# Redesigning a minibinder against a radical SAM core domain-containing protein

The target is a radical SAM core domain-containing protein: MACIEKIYSVSALLGSSACNGNCAFCAAKELKKVAPADNMMPSTFKSALRLSARYGGWSLSLTSSGEPTCSPLAVTNALKDYQEVAREGAYFPNVNLFTNGILLGSKKFCDKYLPLWKRLGLTAVAVSIHEISEDRQAKVYGIVRYPKYSEIFSNIRRHGLQCRATVLLRKGGIDTPESYKTVIEKLKRSGCENISSWPIGNPDSTRNESTPSRLNLFKIRLWLKNNALLCHGHVWGGGVYDYKGTLVRITDYVTKHDPKKDYVRQLVVFQDGTVAYSWIREGAICFKT

The starting binder is: GELEFDATVNPNTSPEEIAFRLLIAKAMLDEFGNDKNFKKFLKEFLEELAKQKKFRKLVKEFLKDEGVNVDGFDKGDYKLLDEIEKR

All structures and binding changes described here are computed predictions, not laboratory measurements.

## The binder's first helix and its neighbors

Round 1 substitutes E to R at position 17 and D to I at position 30, which the model says greatly weakens the interface. Within the binder's first helix, position 17 trades hydrogen bonds with target H257 and Y277 for one with the E282 backbone, while position 30 stops hydrogen bonding to target R54 and Y55. Isoleucine has no polar group to offer, which may explain part of the loss.

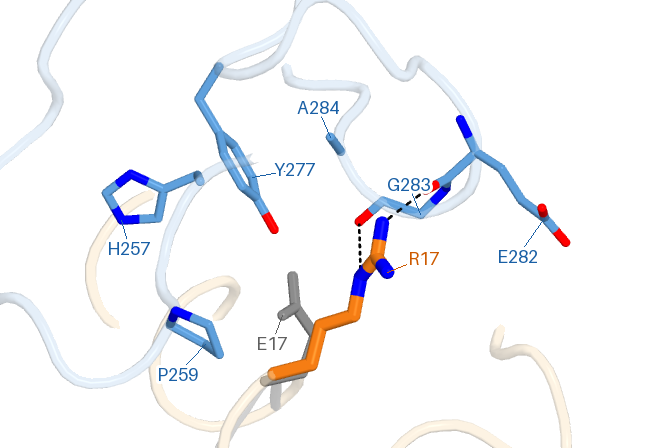
E to R at position 17 near target H257, Y277 and E282, with the old side chain gray, the new orange and target residues blue. The close-ups each come from a single predicted structure, whose polar contacts are dashed; the text follows the consensus of the predictions, so the two can differ.

Round 2, K to S at position 26 with F to H at position 62, honestly looks like a wash in the prediction. The replacements give up packing against target C3 and M1 respectively, suggesting that those contacts are dispensable. The starting design remains the parent sequence.

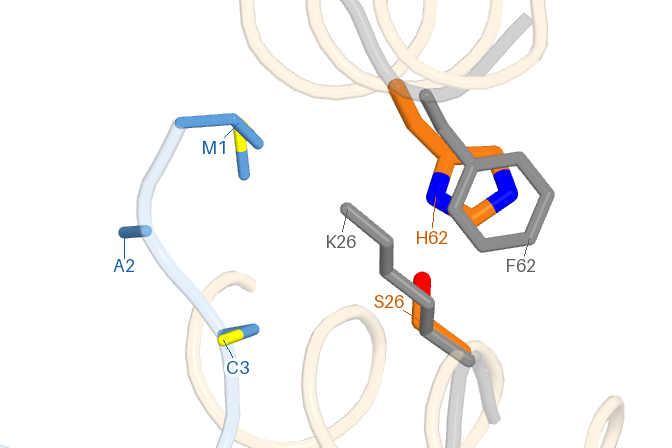
K to S at position 26 and F to H at position 62, near target M1 and C3.

With I to S at position 24 and L to Y at position 58 in round 3, predicted affinity falls far below the parent sequence's. Binder S24 hydrogen bonds to target Y277 but loses target I4, so this site may prefer a larger, hydrophobic side chain. Binder position 58 only grazes target M1 as leucine and has no stable contact as tyrosine.

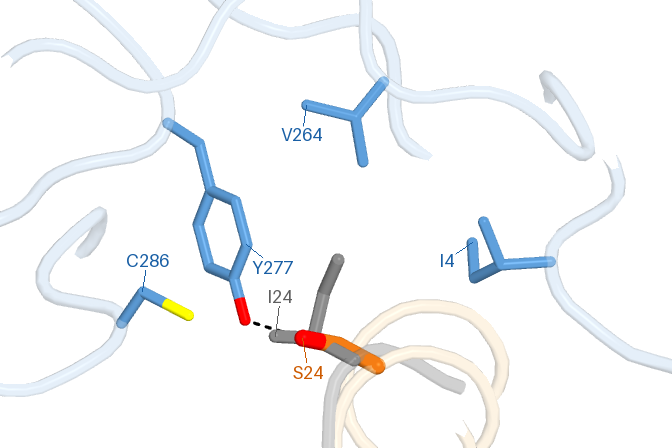
I to S at position 24, near target I4 and Y277.

Round 4 substitutes E to H at position 4 and A to D at position 27, and the model reports a much weaker interface. In the parent sequence, loop residue E4 pairs backbones with target K288, and A27 rests against target Y55. The variant cannot be placed reliably, so its contacts offer no explanation.

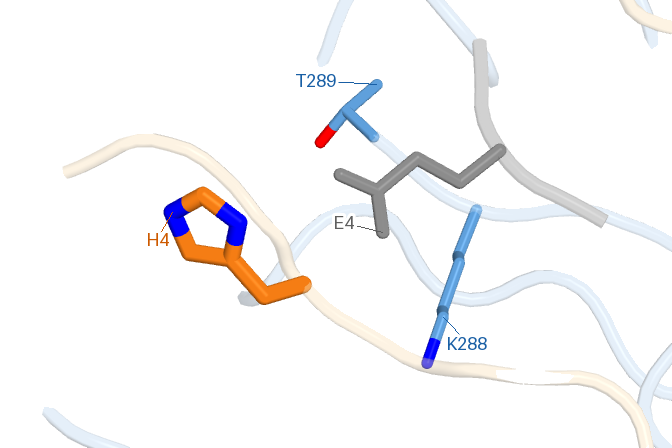
E to H at position 4, overlaid on the parent's pose near target K288 and T289.

Round 5, L to Y at position 23 with E to R at position 31, looks like a large step backward in modelled binding. Binder Y23 keeps target A2 and I4 but loses M1. Binder R31 brings a positive charge close to target R50, making repulsion a plausible contributor.

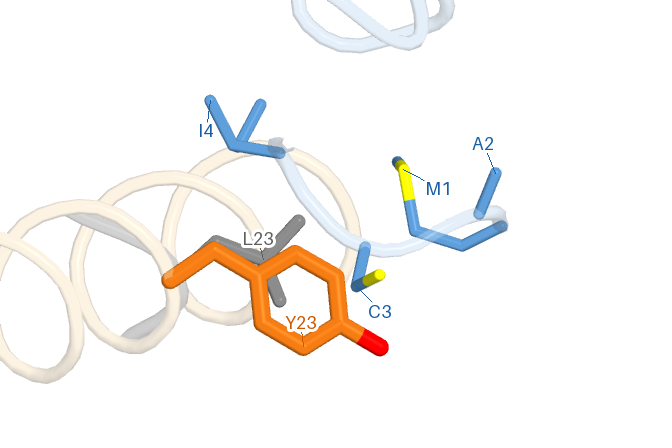
L to Y at position 23, near target M1, A2 and I4.

For D to I at position 30 and E to K at position 31 in round 6, expected affinity is sharply diminished. Binder I30 still touches target R54 and Y55, but without hydrogen bonds, and binder K31 lies against target R50, L51 and R54. Removing acids and adding a base probably suits this arginine-bearing helix poorly.

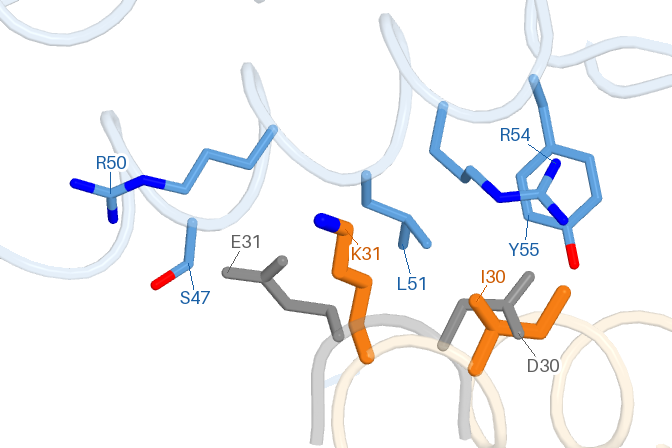
D to I at position 30 and E to K at position 31, near target R50, R54 and Y55.

Round 7 substitutes E to Q at position 17 and L to F at position 23, which the model says leaves interface strength about the same. Binder Q17 touches target P259 instead of hydrogen bonding to H257 and Y277, while binder F23 spreads across target I4 through I7, Y55 and V264. Gains may offset losses, and neither substitution is kept.

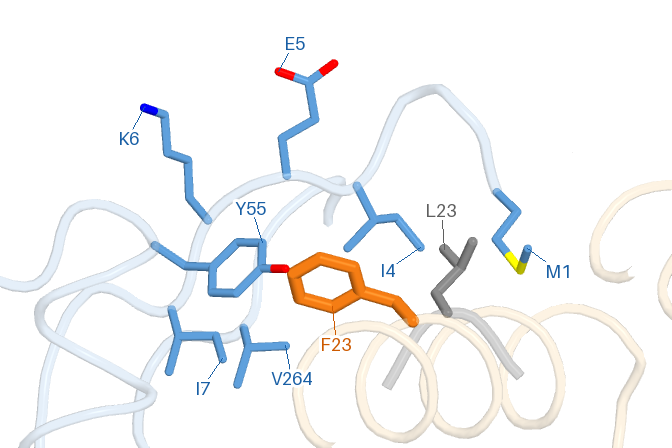
L to F at position 23, near target I4, I7, Y55 and V264.

Round 8, M to F at position 28 with D to E at position 30, looks like a step backward in the prediction. Binder F28 extends its packing from target C286 to L51 and F287, but binder E30 loses the hydrogen bonds to target R54 and Y55. Since the charge is unchanged, aspartate's shorter reach may matter.

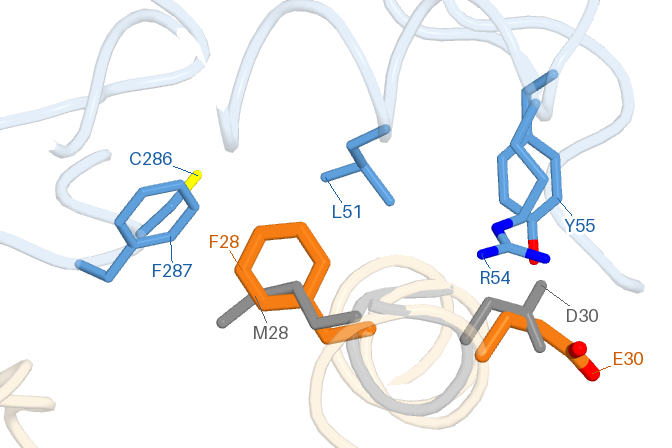
M to F at position 28 and D to E at position 30, near target R54, Y55 and F287.

After E to W at position 17 and L to N at position 22 in round 9, computed affinity drops steeply. In the parent sequence, still the starting design, E17 hydrogen bonds to target H257 and Y277, and L22 touches target M1. The variant's placement is too uncertain to show what replaces these contacts.

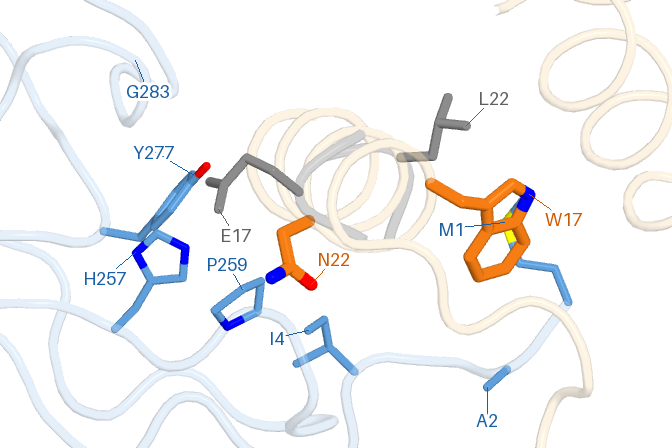
E to W at position 17 and L to N at position 22, overlaid on the parent's pose near target M1, H257 and Y277.

Round 10 substitutes L to K at position 23 and I to L at position 24, which the model says strengthens the interface. Binder K23 preserves packing with target M1, A2 and I4, adding a hydrogen bond to the target's K261 backbone and a salt bridge with its D262. Lysine can pack with its hydrocarbon stem while its charged tip reaches polar partners. Binder L24 keeps target Y277 but loses I4. Neither substitution is tested alone, and both enter the parent sequence.

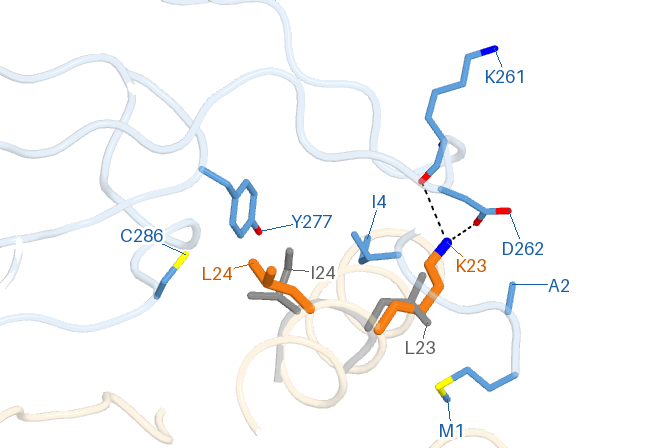
L to K at position 23 and I to L at position 24, near target K261, D262 and Y277.

## The binder's N-terminal loop and second helix

Round 11, T to S at position 8 with K to E at position 40, looks like a draw in modelled binding. Neither binder position holds a stable target contact before or after, which probably explains the indifference. The parent sequence stays as it is.

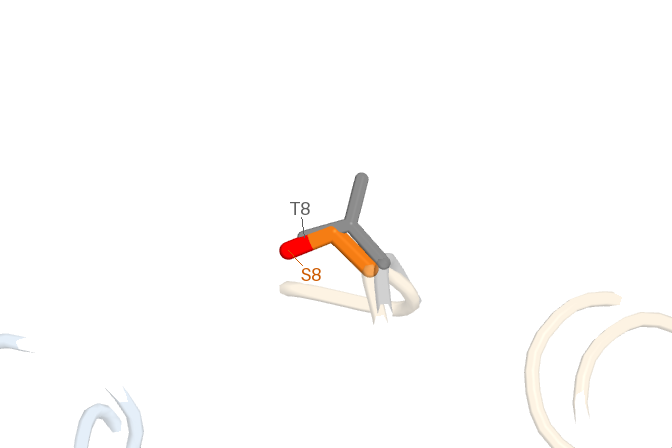
T to S at position 8, with no target residue close enough to draw.

With F to M at position 5 and D to E at position 6 in round 12, predicted affinity improves over the parent sequence. Binder M5 only brushes target F287, where phenylalanine packs properly. Position 6, previously unengaged, now lies against target I285 and C286, pairs backbones with C286 and forms a salt bridge with target K288. Glutamate's extra length may help seat the loop along this strand, though the methionine could also contribute. Both are carried forward.

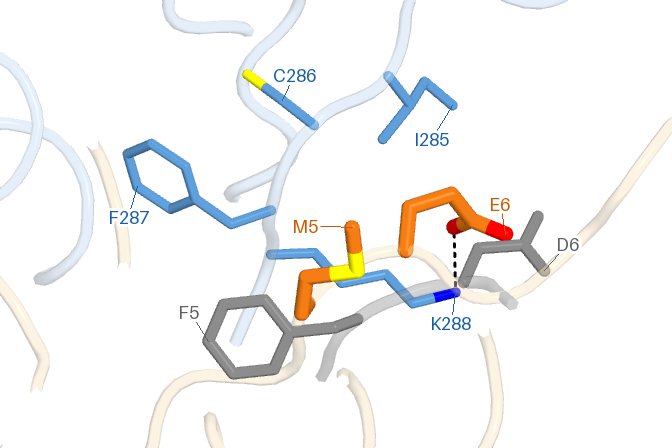
F to M at position 5 and D to E at position 6, near target I285 through K288.

## The center and edges of the interface

Round 13 substitutes E to L at position 6 and F to V at position 20, and the model finds the interface much weaker. Binder L6 loses the salt bridge with target K288 and the backbone pairing with C286. The smaller binder V20 no longer reaches target I4, Y263 or V264. Either loss could be responsible.

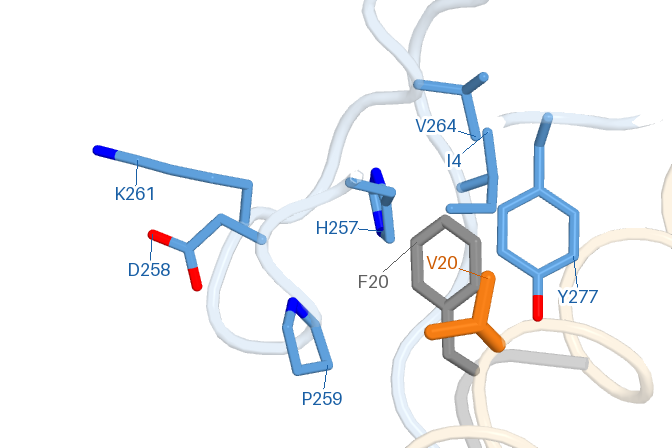
F to V at position 20, near target I4, H257, V264 and Y277.

Round 14, L to Y at position 29 with E to L at position 31, looks like a setback in the prediction. Binder position 29 has no lasting target contact either way. Binder L31 still touches target R50 and L51 but forfeits the parent sequence's salt bridge with R54, again suggesting a preference for an acid here.

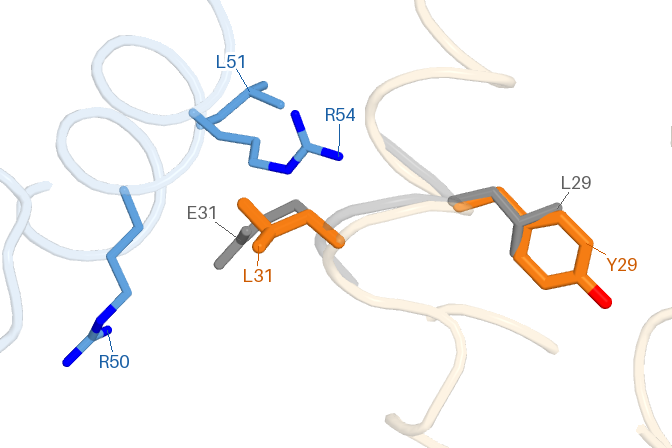
L to Y at position 29 and E to L at position 31, with target R50, L51 and R54.

For E to K at position 4 and D to E at position 65 in round 15, expected affinity is roughly retained. Binder K4 keeps the backbone pairing with target K288, an interaction that needs no particular charge, and binder E65 keeps the hydrogen bond to the target's M1 backbone. Neither substitution is adopted.

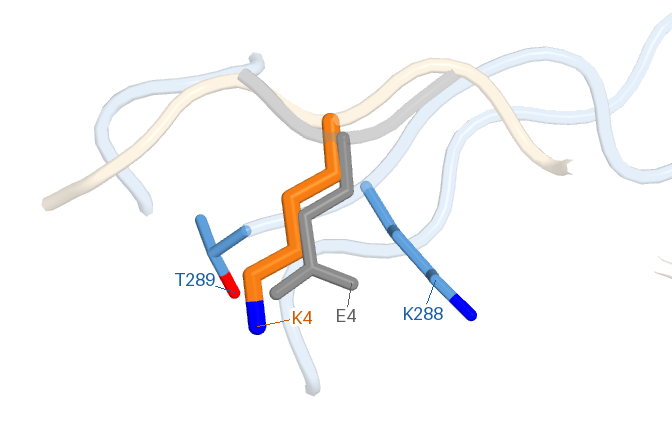
E to K at position 4, near target K288 and T289.

## The interface as a whole

The best design comes from round 12 and is predicted to bind far better than the start, with a confidently modelled interface. It carries F to M at position 5, D to E at position 6, L to K at position 23 and I to L at position 24.

Its sequence is: GELEMEATVNPNTSPEEIAFRLKLAKAMLDEFGNDKNFKKFLKEFLEELAKQKKFRKLVKEFLKDEGVNVDGFDKGDYKLLDEIEKR

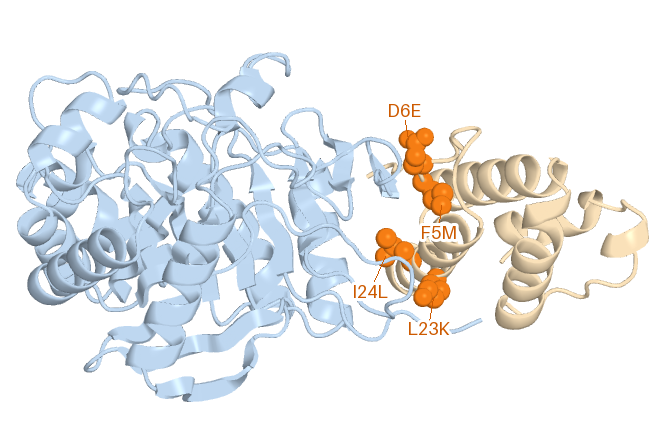
The final complex, with the target pale blue, the binder pale orange and the substituted side chains as orange spheres.

The predictions favor a first helix with a hydrophobic center: a large aromatic at binder position 20 against target I4, V264 and Y277, and an aliphatic residue at position 24. Around it, they favor complementary charges, with binder K23 reaching target D262 and binder D30 and E31 facing target R54. In the loop, they favor backbone pairing with the target's C286 to K288 strand, supported by glutamate at position 6.

They argue against basic or hydrophobic residues at position 31, replacing the aspartate at 30, and shrinking positions 20 or 24. Because substitutions always come in pairs here, each preference remains an inference.